The target was the lipoyl-binding domain of the pyruvate dehydrogenase complex's dihydrolipoyllysine-residue acetyltransferase from Azotobacter vinelandii: SEIIRVPDIGGDGEVIELLVKTGDLIEVEQGLVVLESAKASMEVPSPKAGVVKSVSVKLGDKLKEGDAIIELE

The starting binder was a 120-residue nanobody: QVQLVESGGGMVQPGGSLRLSCAASGFLLKYFDMSWVRRAPGKGPEWVSTIYGKDGDTDYADSVKGRFTISRDNAKNTLYLQMNSLKPEDTALYYCAKPGQLANRRREYWGQGTQVTVSS

Predicted complex (target, then binder):
């Protein structure tokens, strides 16, 4: 399995939308979450394809670079 | 995943009122522009109203101004449409709509809709 983590987003971001759920088959560059920072909303894509084993975040969570988003099987 | 569930529709006489609800899940409603859209029998979609994300400003189609009020309860993650002084022309299937997200997801999300029928 592999953990997909928040990339450098220039500060903290709040999870305002969940784009995937446990069991989804996702593709490279498929969006995982939308984060809202002080400056902008941004979509975090997956660097890998796979099946989502778990989602590590909830709506409203404040995330920073390195925080886990999902685990791929 | 984004899910929108509309409710509150029904049959009313002209001049009556209804309040529609749209329960949202998968996103924090307060950060997104949200719209009500309707489809009358045999017609394409017609924009009714929008509430804008962070500032909460509202806008309405000319045909409903002064009669309809869009609002939201961010704690319940629910969008509302208060419809007063209803007319037969308001008969339609009403949907709430969330705009599509950035590059990898470009589709607008809609619920199943709730039917409003205004007839004597």
């Amino acid at each position: 399995s592999e953990i997909i983590r928040v990339p450098d987003i220039g500060g903290d971001g709040e999870v305002i939308e969940l784009l995937v759920k446990t069991g989804d088959l996702i593709e490279v560059e498929q969006g995982l979450v939308v984060l809202e920072s002080a400056k902008a909303s941004m979509e975090v894509p997956s660097p890998k394809a796979g099946v989502v084993k778990s989602v590590s975040v909830k709506l409203g969570d404040k995330l920073k670079e390195g925080d886990a988003i999902i685990e791929l099987e | 995943q984004v899910q929108l569930v509309e409710s509150g529709g029904g049959m009313v006489q002209p001049g009556g009122s209804l309040r529609l609800s749209c329960a949202a899940s998968g996103f924090l409603l307060k950060y997104f522009d949200m719209s009500w859209v309707r489809r009358a029998p045999g017609k394409g979609p017609e924009w009714v109203s929008t509430i804008y994300g962070k500032d909460g400003d509202t806008d309405y189609a000319d045909s409903v101004k002064g009669r309809f009020t869009i609002s939201r309860d961010n704690a319940k993650n629910t969008l509302y449409l208060q419809m007063n002084s209803l007319k037969p022309e308001d008969t339609a299937l009403y949907y709430c709509a969330k705009p599509g997200q950035l590059a990898n997801r470009r589709r607008e999300y809609w619920g199943q809709g709730t039917q409003v029928t205004v007839s004597s």

The site lay mainly on target strands, where hydrophobic Ile16 sat among acidic Glu14, Glu17 and Glu36. The binder's CDR1 loop covered this patch and made backbone hydrogen bonds with target Ile16 and Leu18, while Lys98 in CDR3 formed a salt bridge with target Glu17.

All structures and binding outcomes here were computed predictions, and none came from an assay. Numbering is sequential along each chain, and residues belong to the binder unless assigned to the target. The template is the best design so far.

## Round 1: N104Q

Asn104 in CDR3 only grazed target Glu43. With glutamine, the design ranked slightly better and became the template. Gln104 made no lasting contact that would explain the gain.

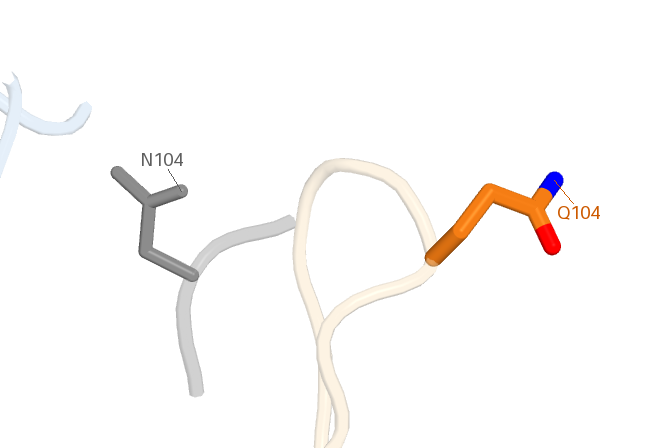
N104Q, with the old binder overlaid on the new pose, is shown with the old side chain gray and the new orange; target residues, blue in close-ups, are too distant to appear. Throughout, dashed lines are the polar contacts of just the one model drawn; the text counts only contacts that most of the models share.

## Round 2: K30R, P99F, L102I

Lys30 in CDR1 and Pro99 and Leu102 in CDR3 all lacked stable target contacts. Predicted affinity increased, and all three mutations were kept. Arg30 formed a salt bridge with target Glu14, Ile102 packed against target Val34, Ser41 and Met42, and Phe99 found no partner. Charge pairing or hydrophobic burial could have helped, but this round did not separate them.

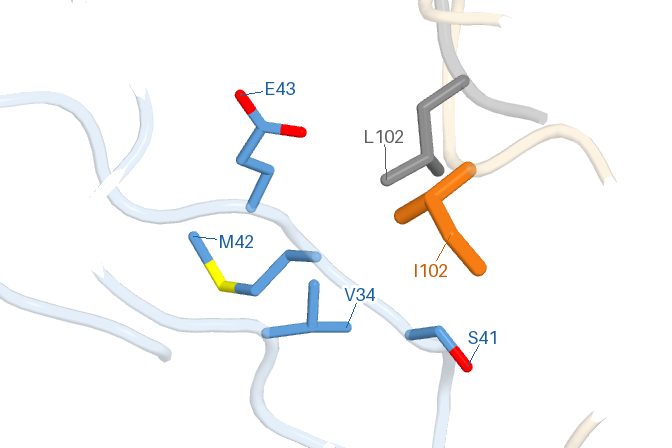
L102I is shown with target Val34, Ser41, Met42 and Glu43.

## Round 3: R30K, D55S

Arg30 paired with target Glu14, while Asp55 in CDR2 had no regular partner. The mutations were predicted to be neutral, so the template stood. Neither new residue engaged the target, and some packing on target Glu17 and Ser41 disappeared. The salt bridge was apparently dispensable.

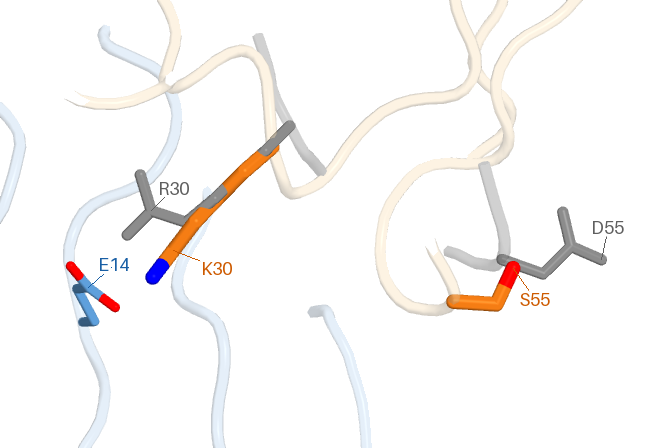
R30K and D55S are shown with target Glu14.

## Round 4: L29F

Leu29 in CDR1 made no consistent target contact. Phenylalanine underperformed in silico and was dropped. It made no contact either, but Gly26 lost its backbone bond to target Leu18, and Val2 and Ile102 lost some packing, although Tyr109 gained a hydrogen bond to target Glu17. The bulkier ring may have shifted the loop.

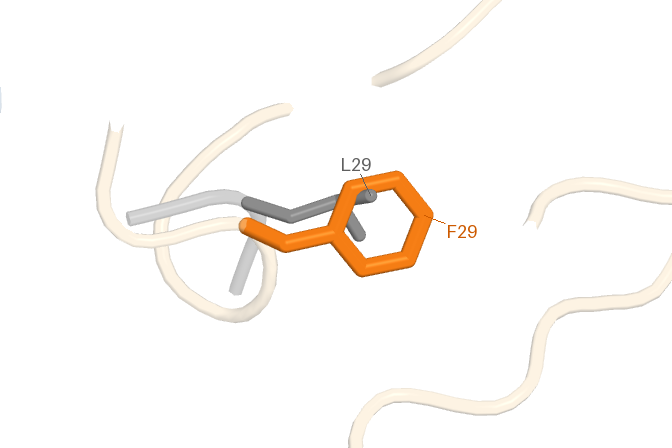
L29F is shown with no target residue nearby.

## Round 5: F27V

Phe27 in CDR1 rested against target Glu17. Valine was predicted to be harmless but was not adopted. It touched the same residue, suggesting that this contact did not require a ring.

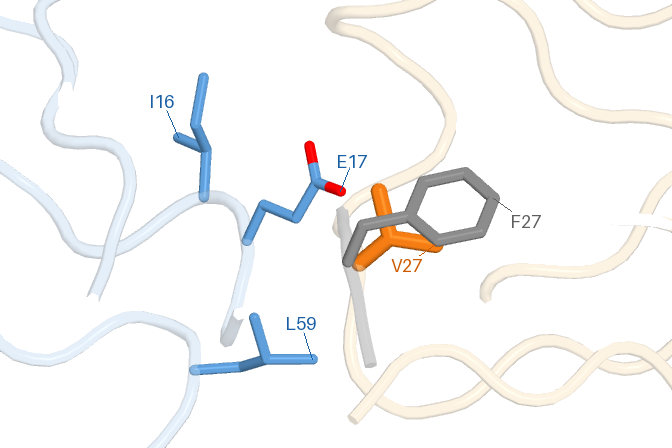
F27V is shown with target Ile16, Glu17 and Leu59.

## Round 6: A103Q

Ala103 in CDR3 had no persistent target contact. The glutamine variant outperformed the template in silico and replaced it. Gln103 lay against target Met42 and hydrogen-bonded to the backbone of target Glu43. Its length probably allowed packing while bringing the amide within reach of the strand.

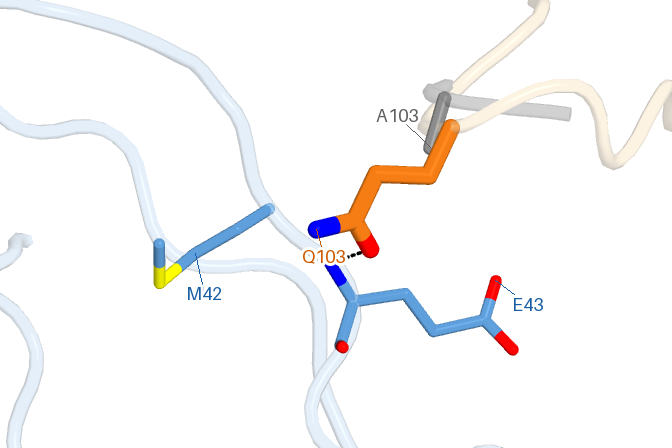
A103Q is shown with target Met42 and Glu43.

## Round 7: R105K

Arg105 in CDR3 formed a salt bridge with target Glu43 and a hydrogen bond to the backbone of target Glu29. Predicted affinity was essentially unchanged, and arginine stayed. Lysine kept only the salt bridge, so positive charge seemed sufficient.

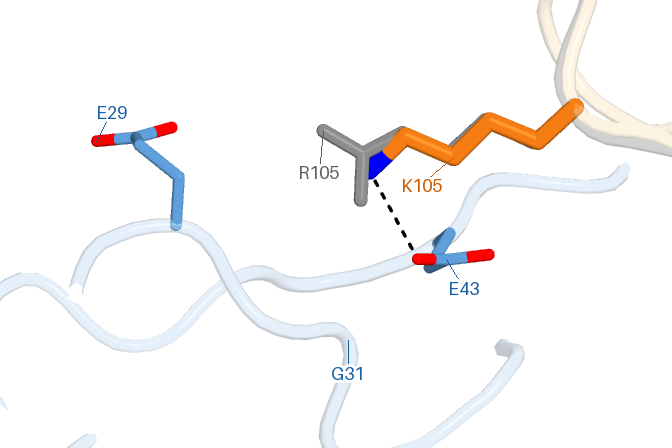
R105K is shown with target Glu29, Gly31 and Glu43.

## Round 8: D55S, Q101N

Neither Asp55 in CDR2 nor Gln101 in CDR3 engaged the target. The variant ranked about level and was set aside. The new residues also lacked partners. Elsewhere, Gln1 gained a hydrogen bond to target Lys21, while Phe32 and Arg107 lost some packing.

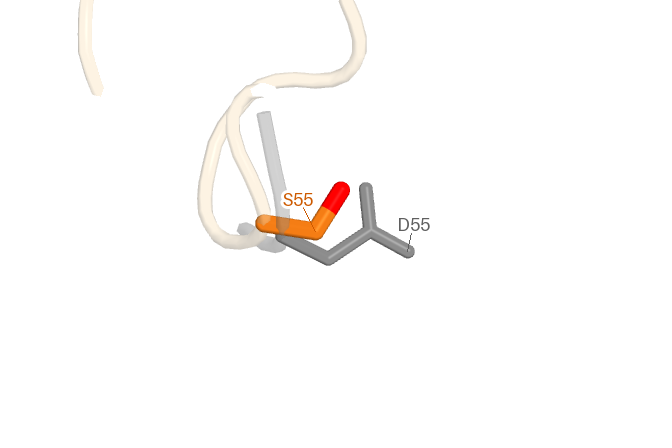
D55S is shown with no target residue in range.

## Round 9: Q101N

Gln101, which had no target partner, was now mutated alone. The change was predicted to be neutral and was not kept. Asn101 made no stable contact, and together with round 8 this suggested that positions 55 and 101 tolerated these polar swaps.

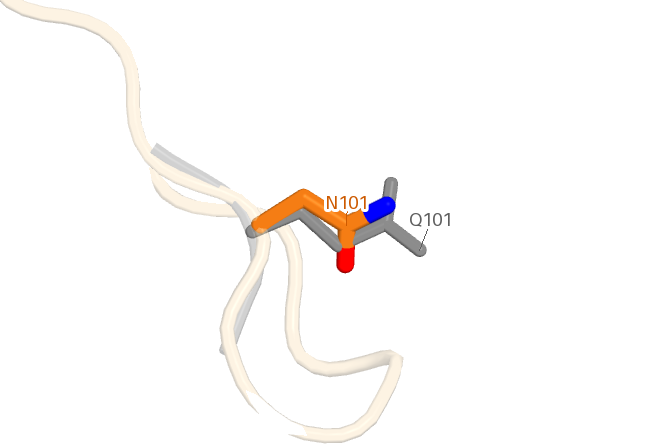
Q101N is shown with no target residue close by.

## Round 10: F32A

Phe32 in CDR1 packed against target Ile16 and Glu17. Alanine was predicted to be deleterious, so phenylalanine remained. Ala32 reached neither residue, and contacts gained elsewhere did not compensate. The ring probably buried nonpolar surface that a methyl group could not cover.

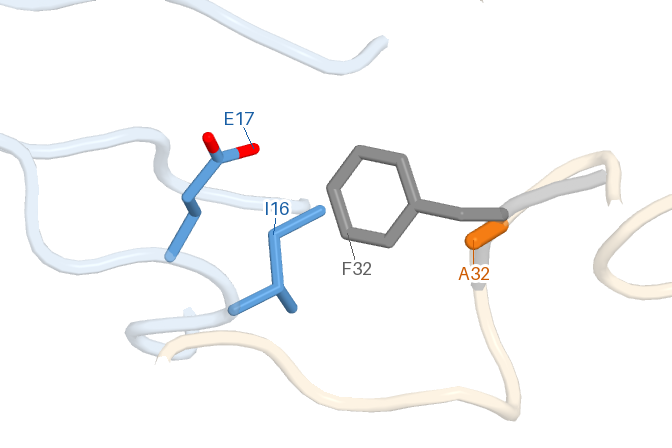
F32A is shown with target Ile16 and Glu17.

## Round 11: Y31H

Tyr31 in CDR1 hydrogen-bonded to target Glu14 and lay against target Glu14, Ile16 and Glu36. Predicted affinity decreased with histidine, and the template was retained. His31 hydrogen-bonded to both glutamates but no longer packed against target Glu14, and Arg107 lost contact with target Leu19. The larger ring's fit may have mattered more than an extra hydrogen bond.

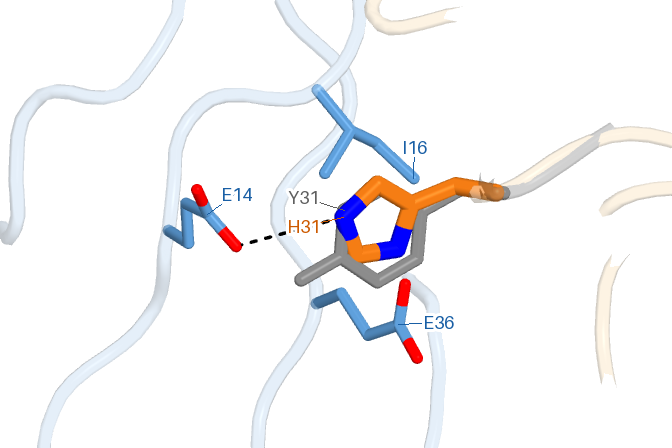
Y31H is shown with target Glu14, Ile16 and Glu36.

## Round 12: G100S, R105K

In CDR3, Gly100 had no stable contact, while Arg105 engaged target Glu43 and the backbone of target Glu29. The double mutant ranked better and became the template. Lys105 kept only the salt bridge to target Glu43, and Ser100 gained no partner. Because R105K alone had been neutral, serine probably made the difference, at least alongside lysine. The contacts did not show why, though replacing glycine can stiffen a loop.

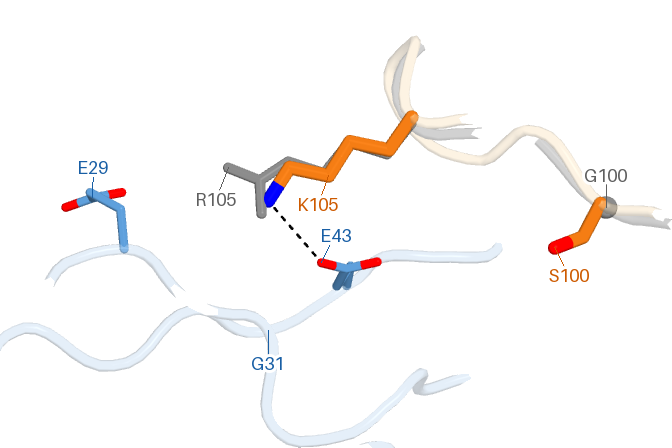
G100S and R105K are shown with target Glu29, Gly31 and Glu43.

## Round 13: Q104G

Gln104 in CDR3 had no lasting target contact. Glycine performed comparably in silico and was not carried forward. It too lacked a partner, and despite some contact shifts elsewhere, the side chain appeared unnecessary in this template.

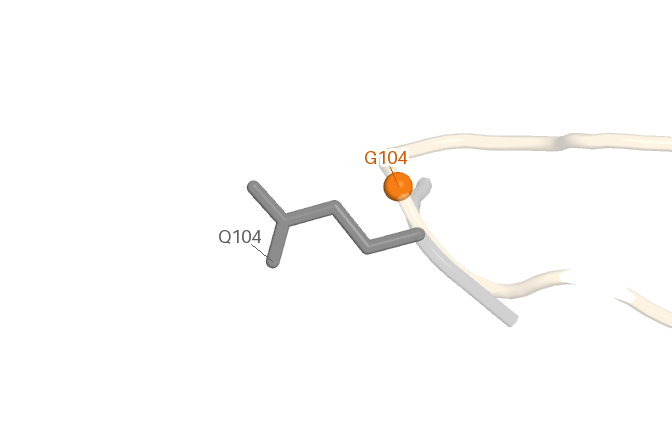
Q104G is shown with no target residue near enough to draw.

## Round 14: Y109M

Tyr109 in CDR3 only brushed target Glu17 and Leu19. Methionine was predicted to be harmless, and the template stayed unchanged. Met109 made no regular contact, and Gln1, Val2 and Arg107 lost contacts, suggesting that these peripheral interactions contributed little.

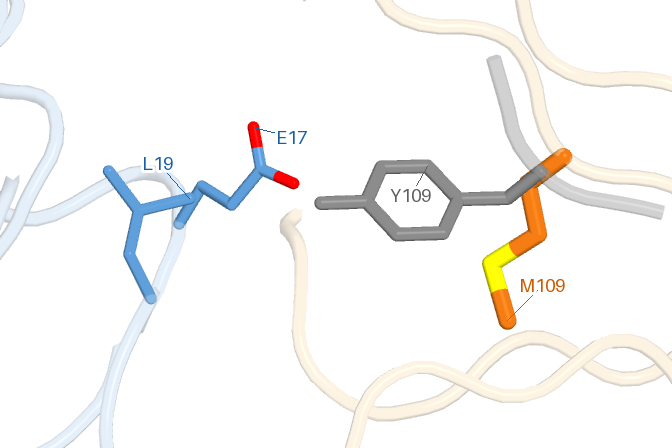
Y109M is shown with target Glu17 and Leu19.

## Round 15: I102F, Q103G, Q104G

In CDR3, Ile102 touched target Val34, Ser41 and Met42, Gln103 engaged target Met42 and Glu43, and Gln104 had no partner. The combination was predicted to be harmful and was discarded. Phe102 kept target Val34 and Ser41 but lost Met42, and neither glycine made contact. Since Q104G alone had been neutral, lost interactions at 102 or 103 were the likelier cause, though adjacent glycines might also have loosened the loop.

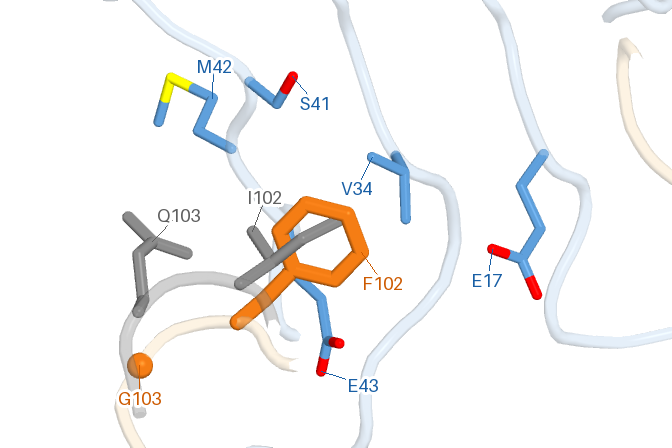
I102F and Q103G are shown with target Glu17, Val34, Ser41, Met42 and Glu43.

## Round 16: F99H

Phe99 in CDR3 did not consistently touch the target. Histidine left predicted affinity about the same and was not adopted. His99 made no contact either, suggesting that the position accepted a more polar ring.

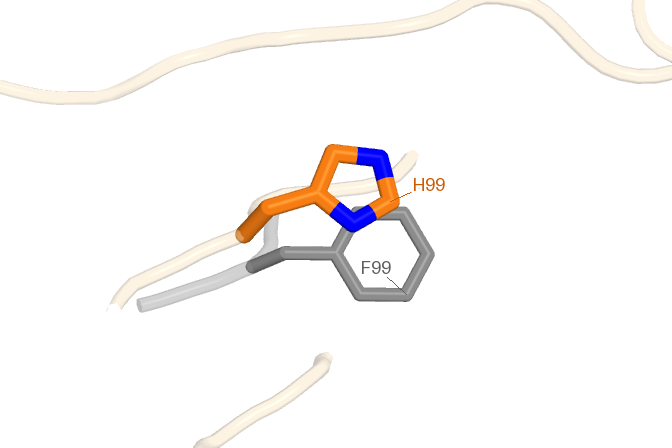
F99H is shown with no target residue in its vicinity.

## Round 17: G26Y, F32V, I102Y

In CDR1, Gly26 made a backbone hydrogen bond with target Leu18, and Phe32 covered target Ile16 and Glu17. In CDR3, Ile102 lay against target Val34, Ser41 and Met42. The variant ranked worse and was dropped. Tyr26 preserved the backbone bond, Val32 lost its contacts, and Tyr102 exchanged target Met42 for Glu43. The loss at 32 echoed round 10, but no single mutation could be blamed.

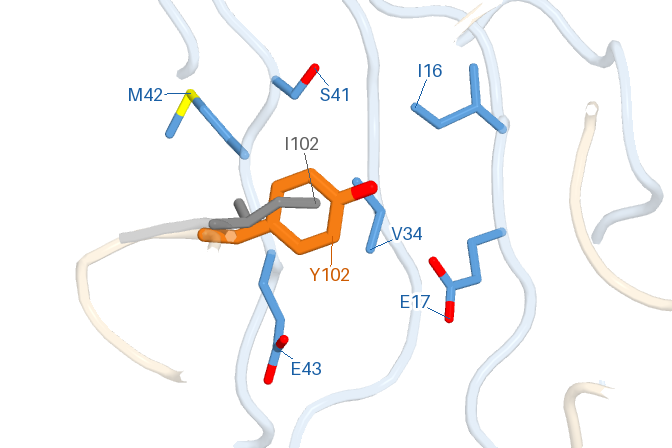
I102Y is shown with target Ile16, Glu17, Val34, Ser41, Met42 and Glu43.

## The final design

The best design came from round 12 and carried K30R, P99F, G100S, L102I, A103Q, N104Q and R105K. It ranked far better than the start, with a confidently predicted interface.

Its sequence was: QVQLVESGGGMVQPGGSLRLSCAASGFLLRYFDMSWVRRAPGKGPEWVSTIYGKDGDTDYADSVKGRFTISRDNAKNTLYLQMNSLKPEDTALYYCAKFSQIQQKRREYWGQGTQVTVSS

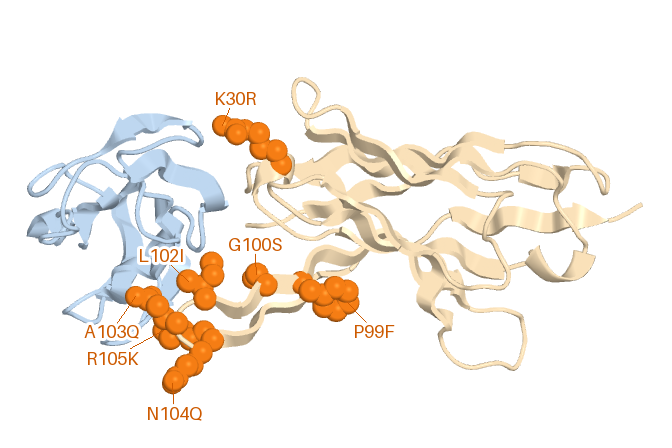
The final complex is shown with the target pale blue, the binder pale orange and side chains that differ from the start as orange spheres.

## What the predictions favored

In CDR1, the predictions favored large aromatic side chains, Tyr31 and Phe32, over target Ile16 and its neighboring glutamates. Gly26 and Leu28 supplied backbone hydrogen bonds to target Leu18 and Ile16.

In CDR3, they favored a long polar side chain, Gln103, reaching target Met42 and the Glu43 backbone. Branched, hydrophobic Ile102 covered target Val34 and Met42, although its contribution was never isolated. Serine was preferred to glycine at 100 alongside Lys105. Positive charges matched the acidic surface, with Lys98 at target Glu17, and Arg107 and either lysine or arginine at 105 at target Glu43.

The predictions argued against shrinking Phe32, putting histidine at 31 or phenylalanine at 29, and combining an aromatic residue at 102 with glycines at 103 and 104. Added polar contacts were not reliably helpful: the Arg30 salt bridge was absent from the final interface, and histidine's extra hydrogen bond did not make up for losing tyrosine.